# Nanobody design against a HicB family antitoxin

The target was the antitoxin component of a HicB family toxin-antitoxin system.

Target sequence: MQRIFYPCEISQDEEGYQVQFTDFPEGFTDGDSLEEAITNARDLLGALLFSYLKHGKDLPSATVPEDSSKNVYFIEAWPDLIRDKVSNQAVKKTLTIPKWLNDIAEERNVNFSAVLQRGIKEYCGL

Starting nanobody, numbered sequentially: EVQLVESGGGLVQAGGSLRLSCVASGIIFSNNPMAWYRQPPGNERDWVATIGRRHTDYADSVKGRFTVSRDNAKNTLYLQMNSLEPEDTATYYCWDFGDSIWGQGTLVTVSS

Modelled complex:
């Protein structure tokens, strides 16, 4: 599992801290403090990668600044974990249920996969 | 979960103005950045504007003409579109980065 770091500039003004990712034109966020701005940058990077991968876009290469800029921060991401979340790849599960329940479900033309997915989402608070 | 509902789209003549709204339900708008995107007919979805807690940023094609704002008390994101051009014709979507969800979109048609 490979991690990647994307650079962002975090600059202060009278309104707080602005964050701009070098490699994502839309990669903009802010915070009232440096700590909040970094936290928001982390969340934004995750959302950007999710959106890119969900829509089939190639991830931009991370720019490596040649200058030791004081305002450049590197934010960690794990693209493979995000690809797994985006893929929503179907996984086969072999399960058993009581016969009486199966017979009712078949009589009513229940989609077992759909009902199982709904149940898991509800249990996990999704 | 958060649900996003865009509204305010319609038919407008070039040079006109339109204000779009995006109402969130399920959570309160917080410090999460939100964005407007648009999808022109037959094209991919393009970024339009992003609003953070206190700052905004815009795609070059809309700078000076569009203004993004939000009302956290009403959980509503706005896009004020002025000096509309036919090239602005698209379905406009709002996006919540915190929950990584899209709205259903609202259609804007700009006629010449």
């Amino acid at each position: 599992m490979q991690r990647i770091f994307y650079p962002c500039e975090i600059s202060q003004d009278e309104e707080g801290y602005q964050v701009q990712f070098t490699d994502f034109p839309e990669g903009f966020t802010d915070g009232d403090s440096l700590e909040e701005a970094i936290t928001n940058a982390r969340d934004l990077l995750g959302a950007l990668l999710f959106s890119y991968l969900k829509h089939g876009k190639d991830l931009p290469s991370a720019t490596v600044p040649e200058d030791s800029s004081k305002n450049v921060y590197f934010i960690e991401a794990w693209p493979d974990l995000i690809r797994d979340k985006v893929s929503n790849q179907a996984v086969k599960k072999t399960l058993t249920i009581p016969k009486w329940l199966n017979d009712i479900a078949e009589e009513r033309n229940v989609n077992f996969s759909a009902v199982l997915q709904r149940g898991i989402k509800e249990y996990c608070g999704l | 979960e958060v649900q996003l509902v865009e509204s305010g789209g319609g038919l407008v003549q070039a040079g006109g103005s339109l204000r779009l709204s995006c109402v969130a339900s399920g959570i309160i708008f917080s410090n999460n950045p939100m964005a407007w995107y648009r999808q022109p007919p037959g094209n991919e979805r393009d970024w339009v504007a992003t609003i953070g807690r206190r700052h905004t940023d815009y795609a070059d094609s809309v700078k000076g003409r569009f203004t993004v704002s939000r009302d956290n008390a009403k959980n509503t994101l706005y896009l004020q579109m002025n000096s509309l051009e036919p090239e602005d014709t698209a379905t406009y979507y709002c996006w919540d980065f915190g929950d990584s969800i899209w709205g259903q979109g609202t259609l804007v048609t700009v006629s010449s």

All structures and binding outcomes here were predicted by computation, and none was measured in an assay.

## CDR3 position 100 and the CDR2 loop

Trial 1 made S100D in the binder's CDR3, where serine only grazed target A47 and F50. The predicted change in binding was an increase. Aspartate rested against F50, though binder F97 lost target L48 and binder W102 lost target H55. These contacts did not clearly explain the gain. The variant became the parent sequence, the base for further substitutions.

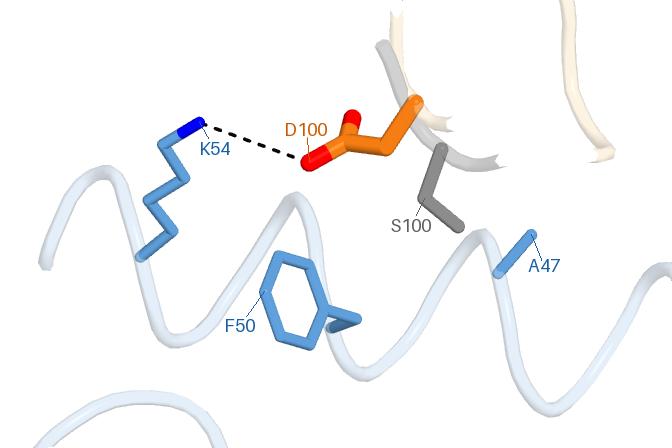
S100D near target A47, F50 and K54, with the old side chain gray, the new one orange and target residues blue. Each close-up shows one of several predicted models, with close polar atoms joined by dashes; a bond that most other predictions lack is treated as absent in the text.

Trial 2 made R54L in CDR2. The arginine lay against target E15, formed a backbone hydrogen bond with D30 and made a salt bridge to D32. Basically, R54L pushed predicted binding downward. No reliable pose emerged, but leucine probably suited this acidic patch poorly.

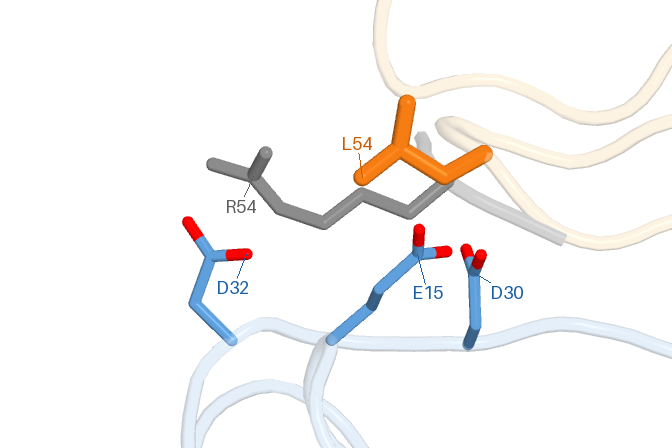
R54L near target E15, D30 and D32.

Trial 3 lengthened binder D100, which touched target F50, through D100E. On assessment, the binder was predicted to underperform the parent sequence. Glutamate kept F50 and formed salt bridges with target K85 and K121, while binder W95 lost target A47. The extra reach may have favored a poorer placement overall.

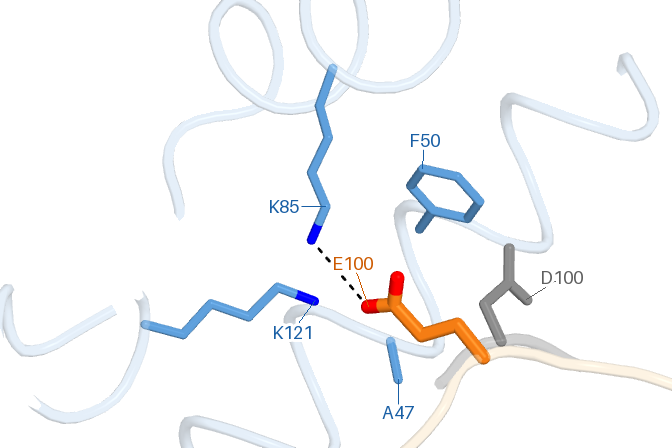
D100E near target A47, F50, K85 and K121, with the old binder laid onto the new pose.

Trial 4 made R54G, removing the binder side chain that met target E15 and D32. With R54G applied, binding was expected to be reduced. The pose was uncertain. Like leucine, glycine offered D32 no positive charge, a plausible shared cause.

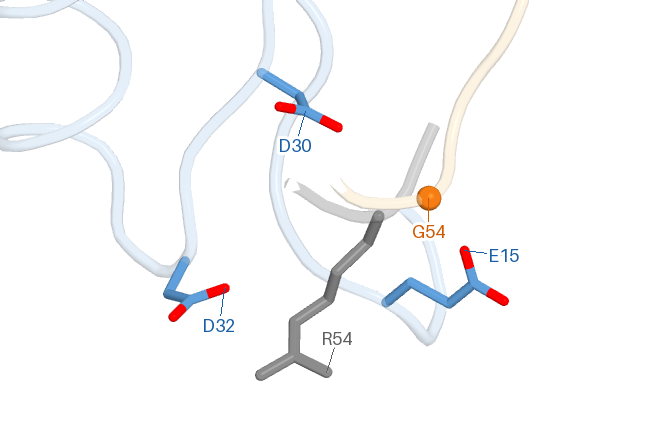
R54G near target E15, D30 and D32.

Trial 5 made H55T in CDR2. The histidine hydrogen-bonded to target D13 and D30 and also contacted E15, G16, Q18 and F28. The computed change in binding was a large decrease, with no dependable pose. Threonine was probably too short to replace a ring that both filled space and bridged two carboxylates.

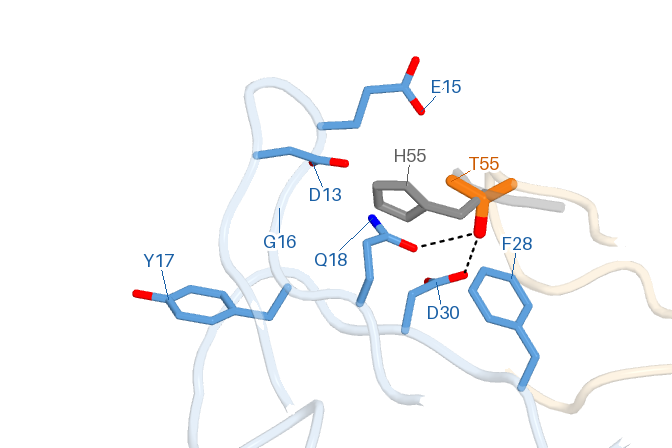
H55T near target D13, E15, G16, Y17, Q18, F28 and D30.

Trial 6 made D100N, neutralizing the binder aspartate beside target F50. This pushed predicted binding downward. Asparagine still touched F50, which suggested that charge mattered, while the glutamate result suggested that length mattered too.

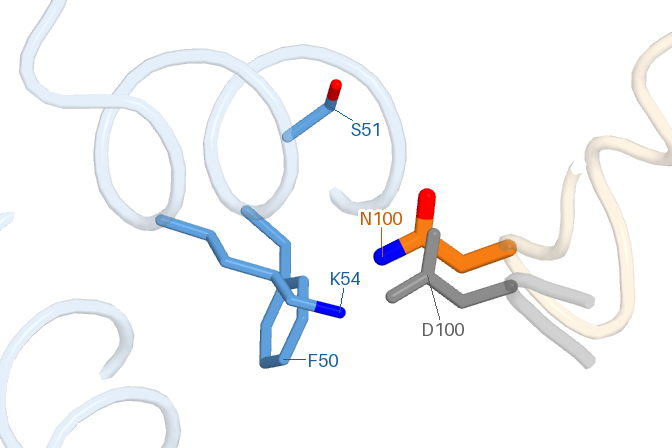
D100N near target F50, S51 and K54.

Trial 7 combined R53E and R54Y in CDR2. Both arginines formed backbone hydrogen bonds with target D30 and salt bridges with D32, and R53 also paired with E36. The binder fell far short of the parent sequence in the prediction and had no trustworthy pose. Trading two positive charges for one negative charge plausibly repelled the acidic surface, though neither substitution was tested alone.

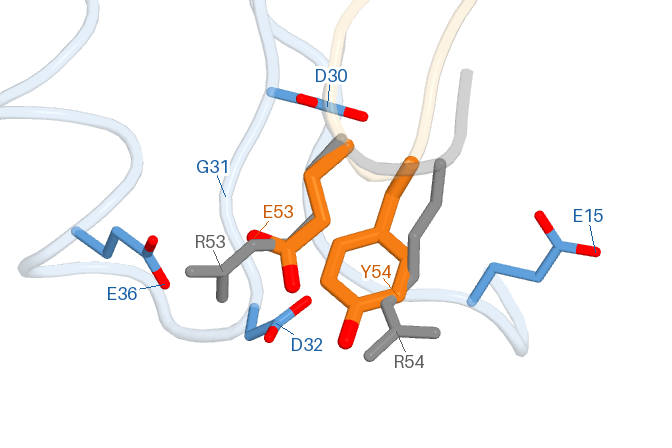
R53E and R54Y near target E15, D30, G31, D32 and E36, with the variant laid onto the earlier pose.

Trial 8 made D100G, deleting the binder side chain that lay on target F50. With D100G applied, modelled binding was greatly reduced, and no pose was convincing. Glycine offered neither charge nor side-chain packing and may also have loosened CDR3.

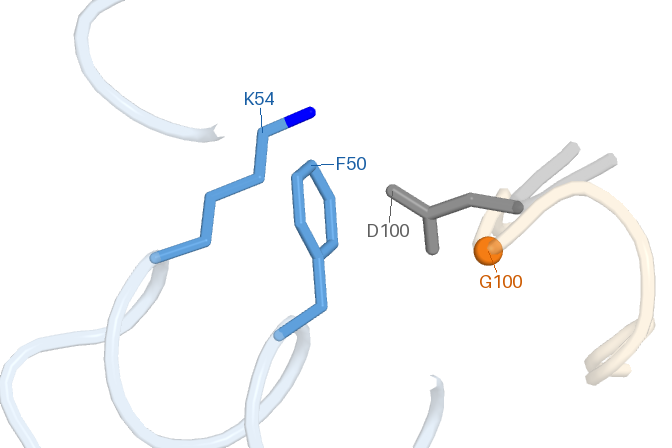
D100G near target F50 and K54.

## The surface around target F28 and L44

Trial 9 made T50F in CDR2, where threonine sat against target F28. The predicted change in binding was a large decrease. The pose was unresolved, but a phenyl ring may have been too bulky for this spot.

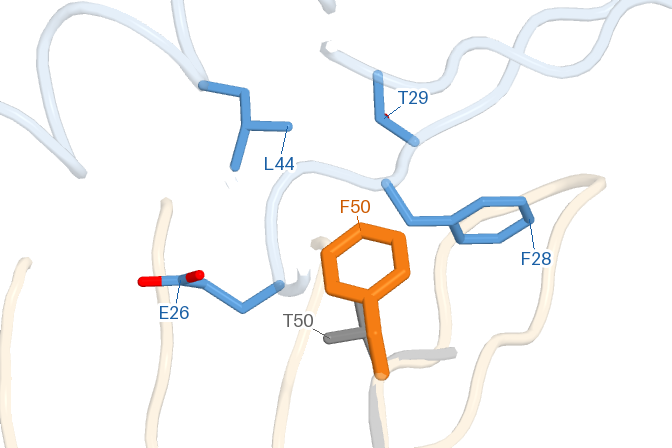
T50F near target E26, F28, T29 and L44, with the variant laid onto the earlier pose.

Trial 10 made D57K in CDR2, where aspartate also touched target F28. Basically, D57K pushed predicted binding upward. Lysine kept F28 and added a hydrogen bond to target Q20. Elsewhere, binder D99 paired with target R118 and binder D100 met target S51. A long, positive side chain probably suited these strands and their acidic surroundings. D57K joined the parent sequence.

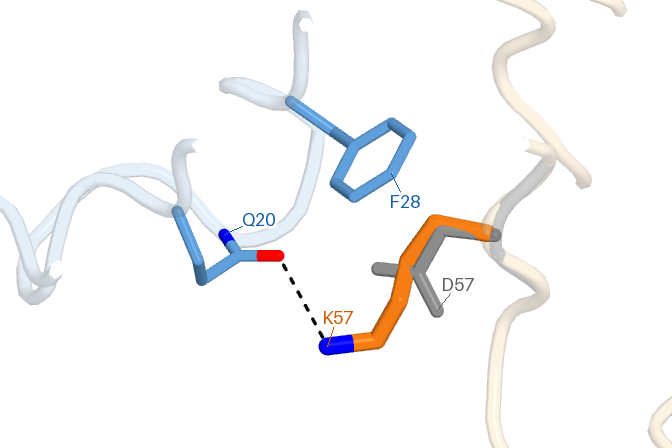
D57K near target Q20 and F28, with the old binder laid onto the new pose.

Trial 11 combined P33V in CDR1 with G98M in CDR3. The proline skimmed target F28 and T29, and the glycine scarcely reached target K121. When assessed, the binder was predicted to outperform the parent sequence. Valine lightly touched F28, T29 and L44, while methionine settled against D43 and L44 on the target helix. Added nonpolar contact may have helped, but the credit could not be divided. Both substitutions were carried forward.

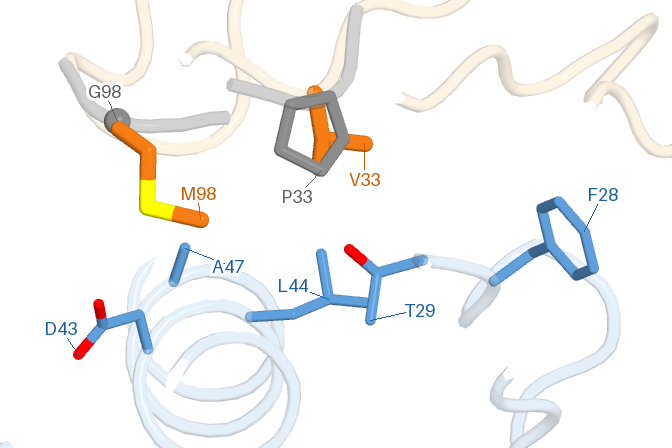
G98M and P33V near target F28, T29, D43, L44 and A47.

Trial 12 made T50W. Binder T50 now hydrogen-bonded to the backbone of target E26 as well as touching F28. With T50W applied, binding was expected to be sharply reduced. Tryptophan contacted F28 and T29 but gave up that bond. Although binder F97 gained target A47, binder W47, H55 and K57 lost contacts with target P25, F28 and Q20, respectively. As with phenylalanine, bulk probably disturbed a close fit.

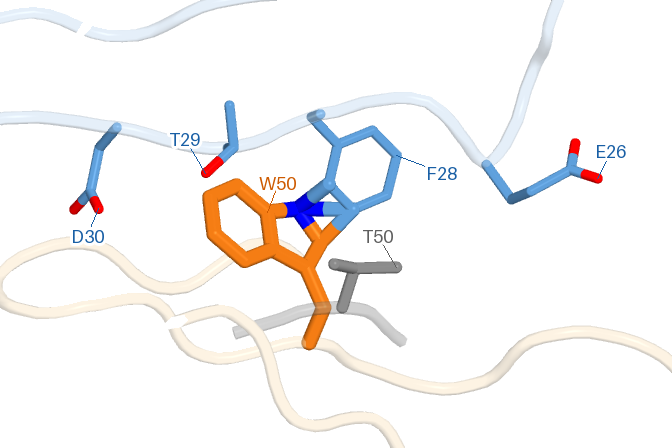
T50W near target E26, F28, T29 and D30.

Trial 13 combined G52R in CDR2 with F97Y in CDR3. The glycine brushed target D30, and the phenylalanine lay against target E26, L44 and L48. The computed change in binding was a large decrease. Arginine contacted T29 and formed a salt bridge with D30, while tyrosine touched D43, L44 and A47. Binder T50 lost target E26 and F28, and binder R53 lost its backbone bond to D30. Either larger residue might have displaced these neighbors.

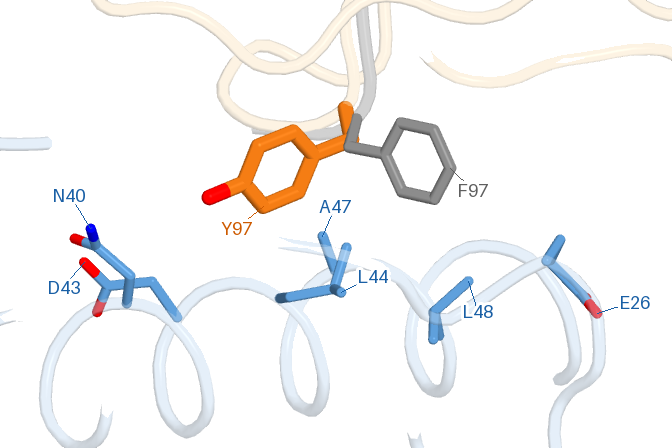
F97Y near target E26, N40, D43, L44, A47 and L48.

Trial 14 made V33I, enlarging the binder valine that lightly touched target F28, T29 and L44. This pushed predicted binding steeply downward. Isoleucine only grazed T29. Binder T50 lost its bond to target E26, and binder W95 and M98 lost target S51 and L44, respectively. Even one extra carbon apparently upset the packing.

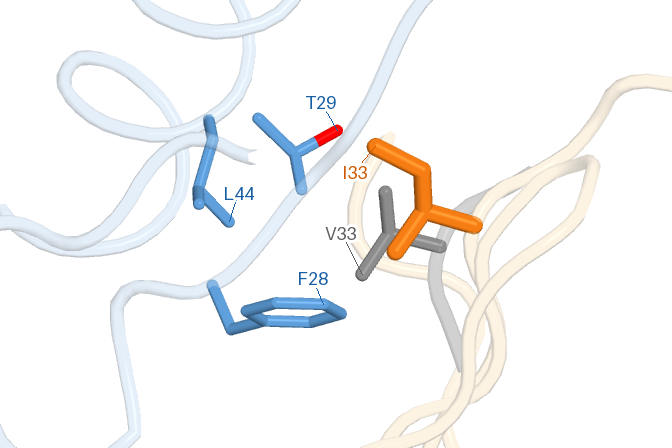
V33I near target F28, T29 and L44.

## The target helix and the acidic patch

Trial 15 combined R54K with F97I. Binder R54 engaged target E15, D30 and D32, while binder F97 touched target E26, L44 and L48. The binder was predicted to far outperform the parent sequence. Lysine kept the D30 backbone bond and the D32 salt bridge, and isoleucine kept L44 and L48. Binder V33 closed onto L44, while binder D100 left target F50. A smaller aliphatic residue may have fitted the helix better while lysine preserved the charge, but their effects were not separated. Both entered the parent sequence.

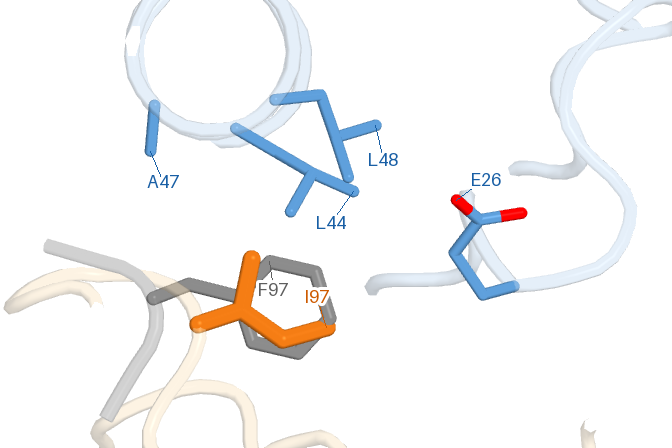
F97I near target E26, L44, A47 and L48.

Trial 16 made R53A. The binder arginine had salt bridges to target D32 and E36 and a backbone hydrogen bond with D30. With R53A applied, predicted binding was roughly maintained. Alanine kept only the backbone bond, so those salt bridges seemed dispensable, perhaps because binder K54 still paired with D32. The parent sequence kept R53.

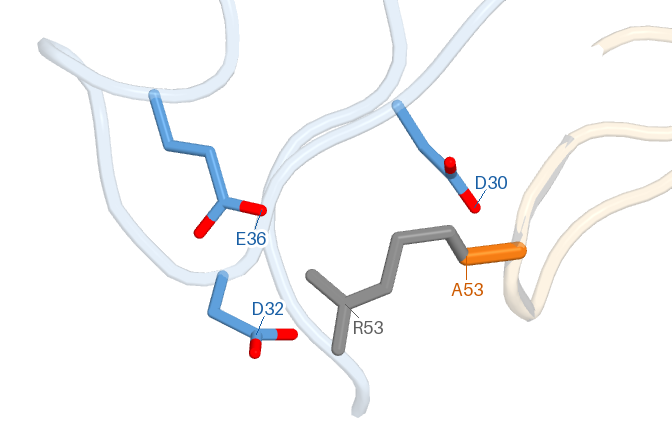
R53A near target D30, D32 and E36.

## What the predictions favored

The best design came from trial 15 and carried P33V, R54K, D57K, F97I, G98M and S100D. It was predicted to bind far better than the starting nanobody, with a confidently modelled interface.

Final sequence: EVQLVESGGGLVQAGGSLRLSCVASGIIFSNNVMAWYRQPPGNERDWVATIGRKHTKYADSVKGRFTVSRDNAKNTLYLQMNSLEPEDTATYYCWDIMDDIWGQGTLVTVSS

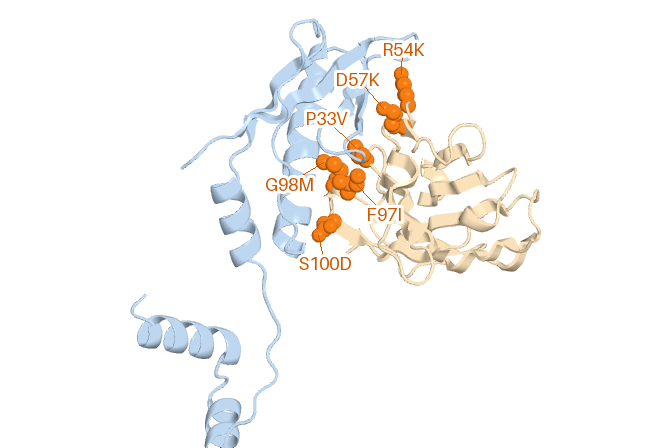
The final complex, with the target pale blue, the binder pale orange and side chains differing from the start as orange spheres.

Against the target's acidic loops and strands, the predictions favored histidine at binder position 55 to bridge D13 and D30, a positive residue at 54 for D32, and lysine at 57 for Q20 and F28. Position 53 tolerated alanine. Binder position 50 favored a small threonine bonded to the target E26 backbone, with framework Y37 and W47 also contacting E26.

Against the target helix, the favored design placed nonpolar V33, W95, I97 and M98 around L44, A47 and L48. Binder position 100 favored aspartate, which in the final model hydrogen-bonded to target S51 and H55 and formed a salt bridge with target K54.

The predictions argued against aromatic rings at binder position 50, isoleucine at 33, an uncharged residue at 54, threonine at 55, and lengthening or neutralizing D100. They also disfavored the pairs R53E with R54Y and G52R with F97Y. New salt bridges were not enough when neighboring contacts were lost.